The target is a bacterial protein containing a 2-oxoacid dehydrogenase acyltransferase catalytic domain: MAIGDRSDGVRLRKLPGFRKMFPYLMRTRTESVIYHSQRLRIGKTLAWLDTANAAWEKKISLFHVVLAAGVRTLALRPEANRFVVGRRIYQRRTIDLSFIVKRELNEQAAETTVKVTFDPRSTIADVVERVSSVVQGTKRSTSSRDEGASNIVTRLPRCLIRLATGAVRTLDYFGLLPASFTKGDALYTSAFLANLGSIGADAVFHHLFEWGNAPFFVTVGRRKKEPVINERGELKVEDVMNLKFSLDERISDGVYFRATIDLLSDLIENPEKLEVPPESLPDPFALS

The starting design is an 87-residue minibinder: DDDEMDEFFDTMRPLLRKFLKIVEEFFKYGLNDPKLRKKYKKQFKKLKKEEIREHKRLIKLYKANADEVSFPFNEVGTMIKFFIALN

A model of the two together, with the target as the first chain:
Amino acid sequence: MAIGDRSDGVRLRKLPGFRKMFPYLMRTRTESVIYHSQRLRIGKTLAWLDTANAAWEKKISLFHVVLAAGVRTLALRPEANRFVVGRRIYQRRTIDLSFIVKRELNEQAAETTVKVTFDPRSTIADVVERVSSVVQGTKRSTSSRDEGASNIVTRLPRCLIRLATGAVRTLDYFGLLPASFTKGDALYTSAFLANLGSIGADAVFHHLFEWGNAPFFVTVGRRKKEPVINERGELKVEDVMNLKFSLDERISDGVYFRATIDLLSDLIENPEKLEVPPESLPDPFALS
Amino acid sequence: DDDEMDEFFDTMRPLLRKFLKIVEEFFKYGLNDPKLRKKYKKQFKKLKKEEIREHKRLIKLYKANADEVSFPFNEVGTMIKFFIALN
């Protein structure tokens, strides 16, 4: 581990001065959040899913497309995979996505958060397989790390709980949390995603967490039919899906975020692009 | 060009590494041996003296940011005091 580096990220020292000032001006992720709503036209995506699922052994969901597009976007646009701790901006070492799964399909079923690390060159098939492997492992476990830690913490006196959380926050601030902790905690992640479409809800804006270092929270709405004016100016009823982003503005500028969201949108709307790995990837650590 | 808080980081990281090393050794060797617990209590007391000294120095260095400097020192101090009392 290099001096000044974290187990989960590399300090970016070669950033423009104005970028380096943002963590001084906005001390918390909660203060730094900006919100963006994106409506996706998913007609082609749904057609692609029908074709792929007729041929594919494992079922591919719309959420898998969102995840795969997220992986590809973060791989191609590494400024989106930065995070802030204290007064420093870091490049995350891995592409991690955290999301909630239900262990059973009913209201009483326990929900668990999974965090999955993806190869930057992943295709959608790779993402489906990786997610399936992690979800199957979670279903076989009698407890997850988060569940085990929660059980221990809830049994402690409140003064020890305060000491333990203070210790974690202090070690995190100075980049001294061990890799086992950051890998195991779902809020130390590139993005947290909530699939609200799976429960029939549309997307909502969600806050960012001060715990952990996640710079994005993305809610994925239900698919629905809406009137859309197309490029010819014609009113048509189309299948759409809303995404709502909450993001830490300290990690990059608005032009970069716009281009990043445009790329994500294009990949979700045109998922055949995710069937092959990227031709090349930028060096995420060039500014370290 | 350098982060203005680099001296704060460069001071606190080694102090925290010393703390973590003592804690690791205490849990590995010292839990059930009263003589080793006394040894680790002395090490935590020595570290507490270092924490106080560096806290005073850094408050003078970072006058305008004294609250930001004091928060981590107060947390580290509390952690060290906990282990002194435990032993």
């Amino acid at each position: 581990m290099a001096i000044g580096d974290r187990s989960d990220g590399v300090r970016l020292r070669k950033l423009p001065g104005f970028r380096k000032m943002f963590p001084y001006l906005m001390r918390t992720r909660t203060e730094s959040v900006i919100y963006h709503s994106q409506r996706l036209r998913i007609g082609k995506t749904l057609a692609w899913l029908d074709t792929a699922n007729a041929a594919w052994e494992k079922k591919i969901s719309l959420f898998h497309v969102v995840l795969a597009a997220g992986v590809r976007t973060l791989a191609l646009r590494p400024e989106a995979n930065r995070f802030v701790v204290g007064r420093r901006i870091y490049q995350r070492r891995t592409i991690d996505l955290s999301f909630i799964v239900k262990r059973e399909l009913n209201e009483q079923a326990a929900e668990t958060t999974v965090k999955v690390t993806f190869d930057p060159r992943s295709t959608i098939a790779d993402v489906v397989e990786r997610v399936s492997s992690v979800v199957q492992g979670t279903k076989r476990s009698t407890s997850s790390r988060d569940e085990g830690a929660s059980n221990i913490v809830t049994r402690l006196p409140r003064c020890l709980i305060r000491l333990a959380t203070g210790a974690v926050r202090t070690l995190d601030y100075f980049g001294l949390l061990p890799a086992s902790f950051t890998k195991g905690d779902a809020l130390y992640t590139s993005a947290f995603l909530a699939n609200l479409g799976s429960i029939g809800a549309d997307a909502v804006f969600h806050h960012l967490f001060e715990w952990g270092n996640a710079p994005f929270f993305v809610t994925v709405g239900r698919r629905k039919k809406e009137p859309v004016i197309n490029e010819r100016g014609e009113l048509k009823v189309e299948d759409v899906m809303n995404l709502k982003f909450s993001l830490d503005e300290r990690i990059s500028d608005g032009v970069y975020f716009r281009a990043t969201i445009d790329l994500l949108s294009d990949l979700i709307e045109n998922p055949e692009k995710l069937e092959v790995p990227p031709e090349s990837l930028p060096d995420p650590f060039a500014l370290s | 060009d350098d982060d203005e808080m680099d001296e704060f980081f460069d001071t606190m990281r080694p102090l925290l590494r010393k703390f973590l090393k003592i804690v690791e050794e205490f849990f590995k060797y010292g839990l059930n041996d009263p003589k080793l617990r006394k040894k680790y209590k002395k090490q935590f007391k020595k570290l507490k003296k270092e924490e106080i000294r560096e806290h005073k120095r850094l408050i003078k260095l970072y006058k305008a940011n004294a609250d930001e400097v004091s928060f981590p020192f107060n947390e580290v101090g509390t952690m060290i005091k906990f282990f002194i009392a435990l032993n």

The site on the target has two parts. One is a largely hydrophobic helical stretch from Leu160 to Phe174, followed by Leu176 in a loop. The other is rich in positive charge, with Arg11, Lys20, Arg87 and Arg88, alongside Met21 and Tyr24. The binder meets these with its acidic N-terminal loop and its first and third helices. All structures and binding outcomes here are computed, not measured. Each candidate is made from the working design, the best so far, and compared with it.

If you make Leu16Phe in the binder, predicted binding goes down. Leu16, in helix 1, rests against the target's Thr170, Phe174 and Leu176. The ring keeps these neighbours and adds Leu171, but binder Phe9 loses target Tyr173 and binder Glu4 loses target Tyr24. The extra bulk may unsettle the fit nearby, and Leu16 stays.

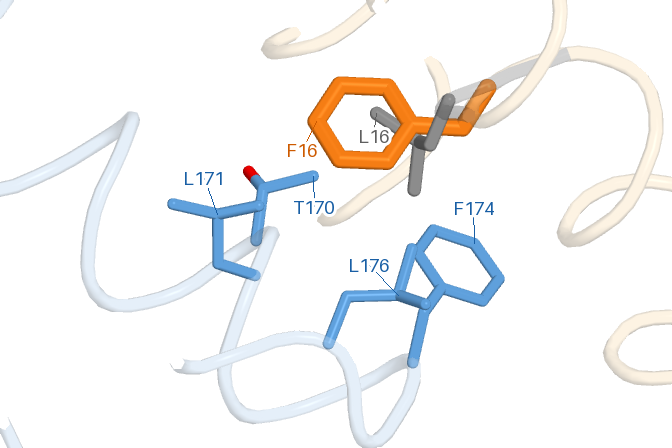
Leu16Phe beside target Thr170, Leu171, Phe174 and Leu176, with the old side chain gray, the new one orange and the target's residues blue. Only one of the repeated predictions is pictured each time, with dashes for its possible hydrogen bonds; the text goes by what most predictions agree on, which may be fewer bonds.

The short version for Asp3Asn + Leu16Pro: likely much worse binding. No reliable bound arrangement emerges. Asn lacks the charge that paired Asp3 with target Arg11, and proline tends to break a helix, so either edit could be responsible.

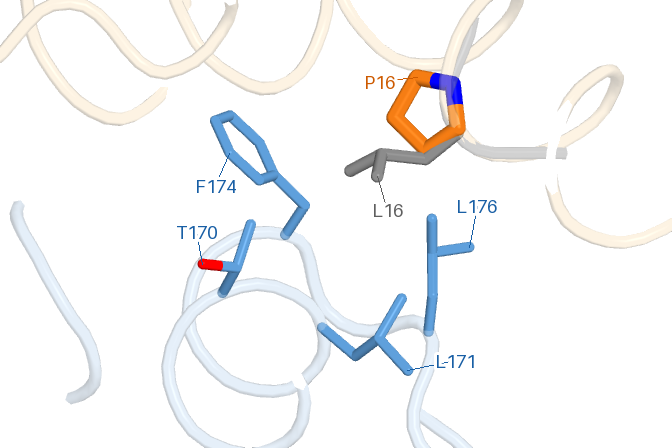
Leu16Pro laid onto the earlier design's pose, with target Thr170, Leu171, Phe174 and Leu176.

For Met5Tyr + Phe8Arg, predicted affinity is far lower than the working design's. Met5 lay against target Tyr24, and Phe8 against target Tyr173 and Phe174. A charge beside those two rings is a plausible problem, but the candidate cannot be placed with confidence and the edits cannot be separated.

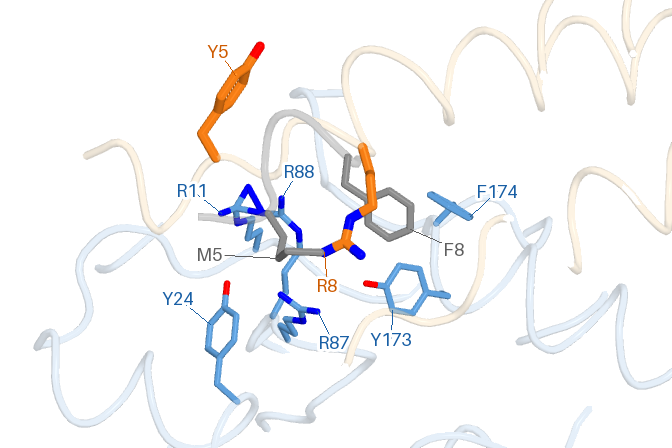
Met5Tyr + Phe8Arg with target Arg11, Tyr24, Arg87, Arg88, Tyr173 and Phe174.

Phe9Ile presumably leaves the binder inferior to the working design. From helix 1, Phe9 spans the target's Arg88, Tyr173 and Phe174. The shorter isoleucine keeps Arg88 and Phe174 but misses Tyr173, which suggests that the ring's reach is useful in this version of the binder.

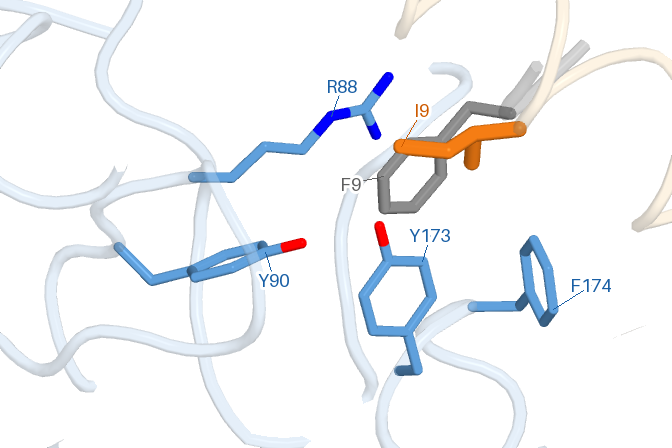
Phe9Ile among target Arg88, Tyr90, Tyr173 and Phe174.

Carrying Asp3Glu + Phe9Leu, the binder is predicted to interact far more weakly with the target. Both edits look conservative, yet one lengthens the acid that paired with target Arg11 and the other removes the ring beside target Tyr173. With no dependable model of the complex, the cause stays open. The starting sequence remains the working design.

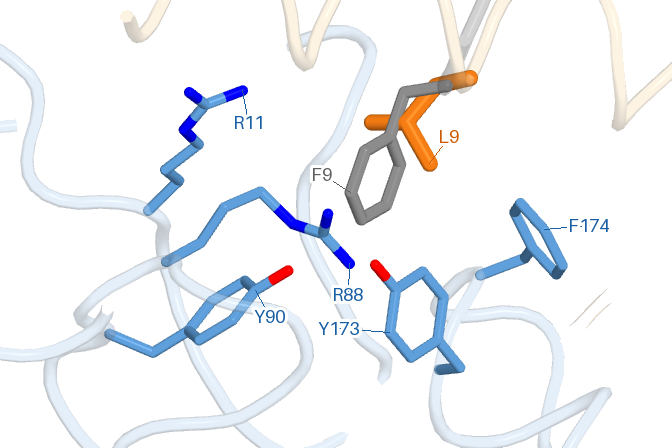
Phe9Leu with target Arg11, Arg88, Tyr90, Tyr173 and Phe174.

Make Asp3Trp + Glu4Trp, and predicted binding goes up. In the N-terminal loop, position 3 gives up its salt bridge to target Arg11 and hydrogen bond to target Tyr24, and settles against target Met21. Glu4 touched only Tyr24, whereas Trp4 covers the target's Gly17, Lys20, Met21 and Tyr24 and forms a backbone hydrogen bond with Tyr24. Burying more surface probably outweighs the lost polar contacts, though neither tryptophan can be credited alone. Both enter the working design.

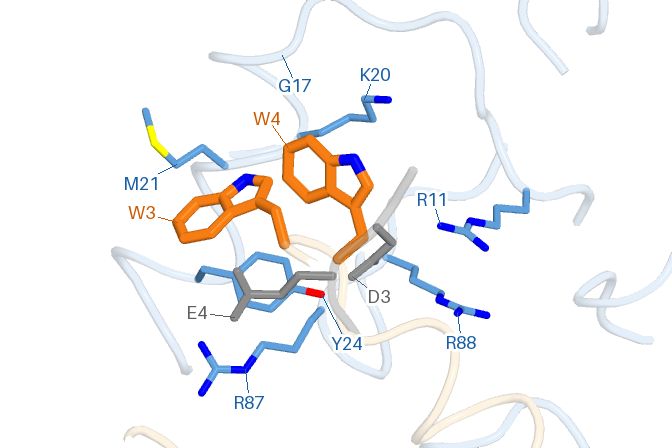
Asp3Trp + Glu4Trp with target Arg11, Gly17, Lys20, Met21, Tyr24, Arg87 and Arg88.

The short version for Pro72Trp: likely much better binding. Pro72, in helix 3, reached only target Phe174. The broad indole lies against the target's Thr170, Tyr173 and Phe174, and binder Met79 also gains Thr170, although binder Phe8 loses Tyr173. Tryptophan seems to fill space that proline left open, and removing a proline may also steady the helix. This single edit is carried forward.

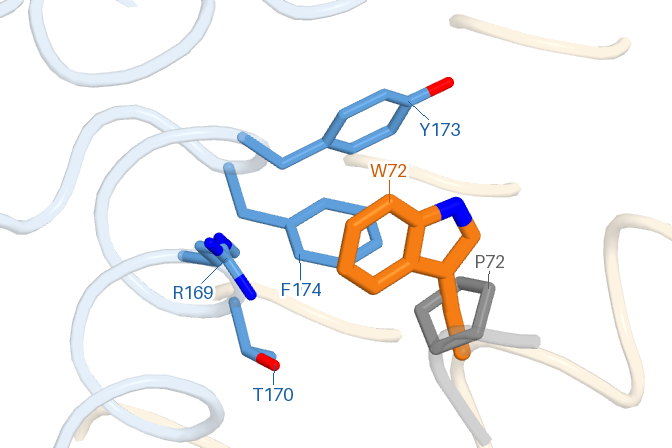
Pro72Trp against target Arg169, Thr170, Tyr173 and Phe174.

With Asp6Met + Arg17Ile, computed affinity is lower than the working design's. Asp6, at the start of helix 1, formed salt bridges with target Arg11 and Arg88, while methionine finds no lasting partner. Position 17 touches target Leu176 both before and after. The lost charge pairing is therefore the likelier cause, and the pair is dropped.

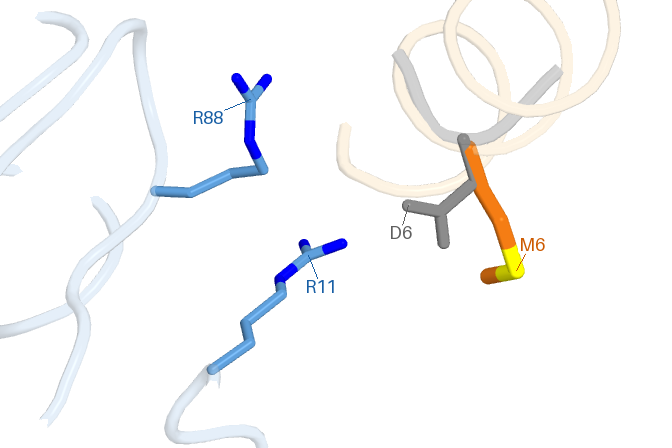
Asp6Met beside target Arg11 and Arg88.

Leu16Asn presumably makes the binder inferior to the working design. Leucine here nestles among the target's Thr170, Leu171, Phe174 and Leu176, which the polar asparagine only grazes. Binder Arg13 and Arg17 also lose their packing against Leu176. Together with the phenylalanine result, this suggests a spot that wants a hydrophobic side chain of moderate size.

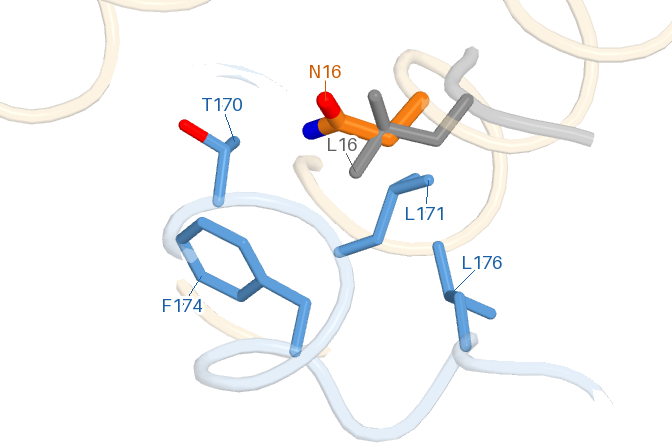
Leu16Asn among target Thr170, Leu171, Phe174 and Leu176.

Carrying Arg13Leu, the binder forms a weaker predicted interaction. Arg13, in helix 1, both leans on target Leu176 and donates a hydrogen bond to the backbone of target Phe174. Leucine touches both residues but cannot make that bond. Arginine probably suits this spot because the end of a helix exposes backbone carbonyls, so it stays.

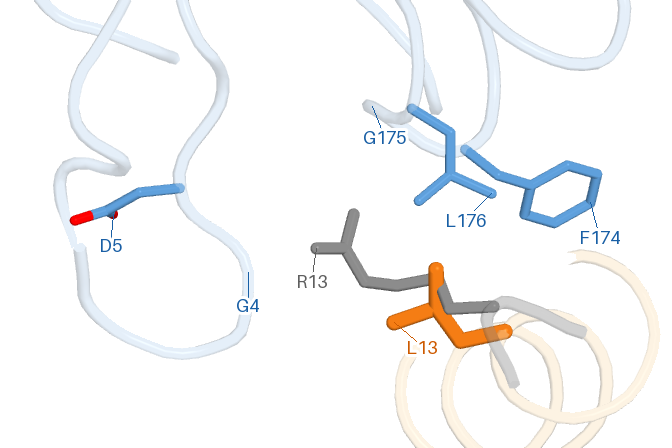
Arg13Leu with target Gly4, Asp5, Phe174, Gly175 and Leu176.

If you make Phe82Arg, expected binding goes down. Phe82, in helix 3, covers the target's Leu160 and Leu163, and arginine keeps only Leu163. A flexible, charged side chain is probably a poor cover for two leucines, and the edit is not kept.

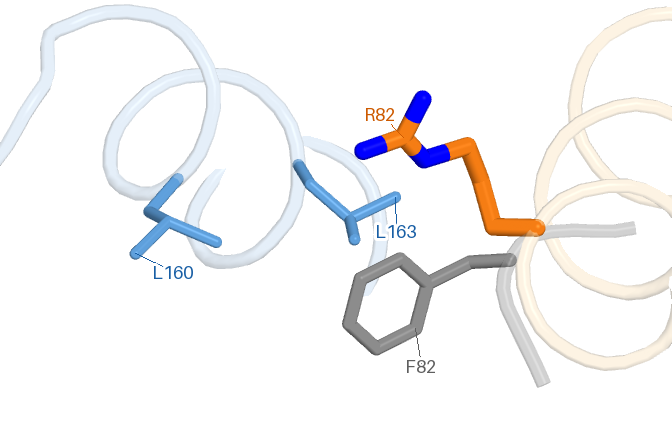
Phe82Arg beside target Leu160 and Leu163.

The short version for Phe8Leu + Phe82Tyr: likely no real change. Leu8 still meets target Phe174, and Tyr82 still covers target Leu160 and Leu163. Each appears to supply enough of the nonpolar surface it replaces. The working design keeps both phenylalanines.

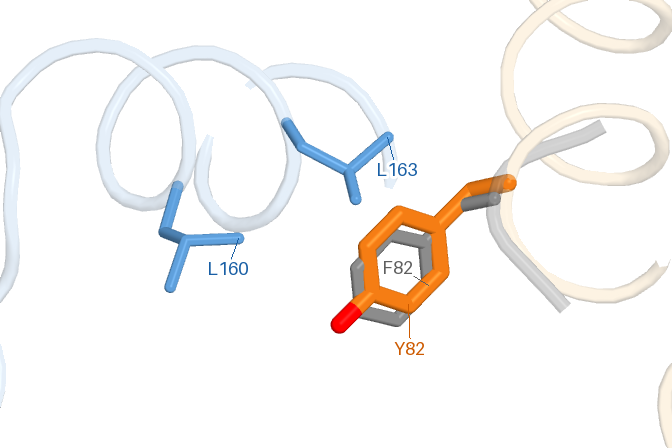
Phe82Tyr beside target Leu160 and Leu163.

For Phe8Val + Phe9Ile, predicted affinity is similar to the working design's. Val8 only brushes target Phe174, and Ile9 keeps target Arg88 and Phe174 while losing Gly86 and Tyr173. Meanwhile binder Asp10 gains a salt bridge to Arg88, and binder Trp3 reaches target Tyr24. Phe9Ile was costly earlier; these new contacts, or Trp72 now covering Tyr173, may compensate. Neither edit is adopted.

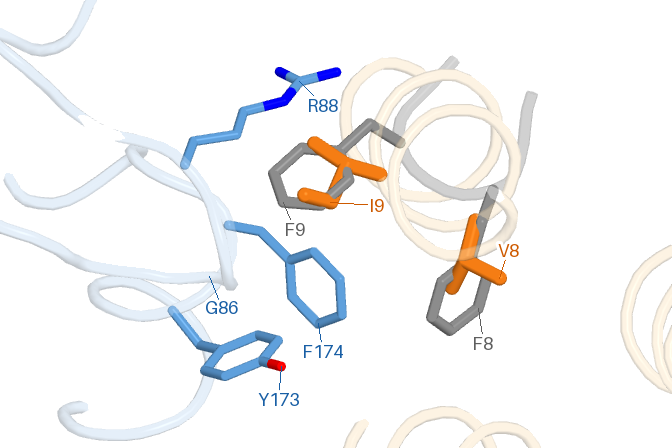
Phe8Val + Phe9Ile with target Gly86, Arg88, Tyr173 and Phe174.

Glu68Ser + Glu75Tyr presumably leaves the binder far inferior to the working design. No trustworthy bound structure results. In helix 3, Glu68 held a salt bridge to target Arg87 and a hydrogen bond to target Tyr173, while Glu75 only skimmed target Gly166 and Thr170. Losing the Glu68 contacts is the natural suspect, but crowding by tyrosine could also contribute.

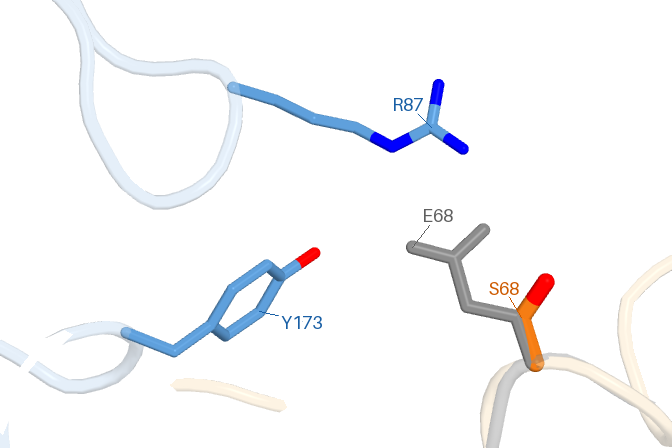
Glu68Ser laid onto the earlier design's pose, with target Arg87 and Tyr173.

Carrying Trp4Glu + Met5Phe, the binder is predicted to interact more strongly with the target. In the working design, Trp4 by now has only a faint contact with target Tyr24. The restored glutamate forms salt bridges with target Arg11 and Lys20. Phe5 lies against target Arg87 without the Tyr24 contact that Met5 also had, and binder Trp3 and Asn65 gain hydrogen bonds to Arg87, Trp3 through backbone. The loop appears to fit the basic patch better, though the gain belongs to the pair. Both edits are kept.

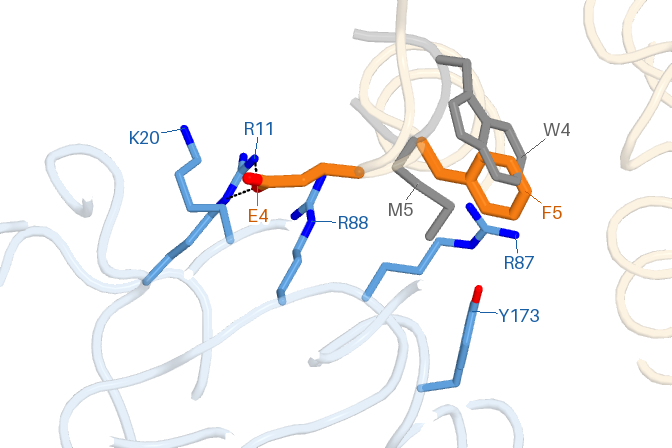
Trp4Glu + Met5Phe, with the old binder laid onto the new pose, beside target Arg11, Lys20, Arg87, Arg88 and Tyr173.

This is the best design overall, with a confidently modelled interface and far better predicted binding than the start. Its net edits are Asp3Trp + Met5Phe + Pro72Trp, and its sequence is: DDWEFDEFFDTMRPLLRKFLKIVEEFFKYGLNDPKLRKKYKKQFKKLKKEEIREHKRLIKLYKANADEVSFWFNEVGTMIKFFIALN

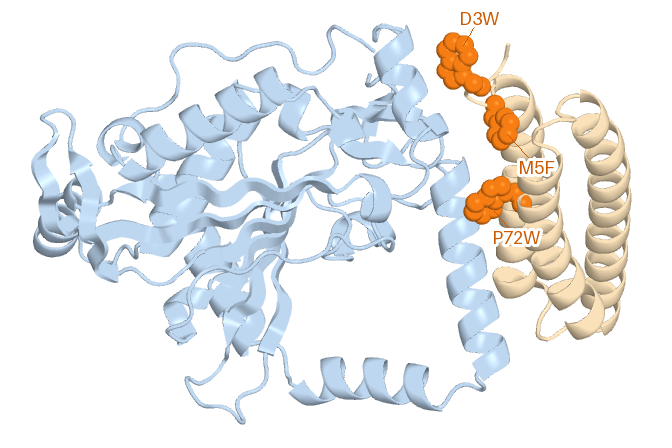
The whole final complex, with the target pale blue, the binder pale orange and the side chains that differ from the start as orange spheres.

On the target's hydrophobic stretch, the predictions favor a large aromatic at binder position 72, the clearest single gain, with tryptophan covering target Arg169, Thr170, Tyr173 and Phe174. They favor leucine at 16, arginine at 13 to hydrogen-bond to the target's backbone, and an aromatic ring at 82 over target Leu160 and Leu163. Phenylalanine is the safer choice at 9, although with Trp72 present, smaller hydrophobic residues at 8 and 9 are tolerated.

On the basic patch, they favor acids at binder positions 4, 6 and 68, facing target Arg11, Lys20, Arg87 and Arg88, together with aromatics at 3 and 5 against target Met21 and Arg87. These preferences rest on paired edits and are less certain. The predictions argue against a bulkier, polar or helix-breaking residue at 16, a positive charge at 82 and possibly 8, and giving up the polar contacts of Asp6, Arg13 or Glu68.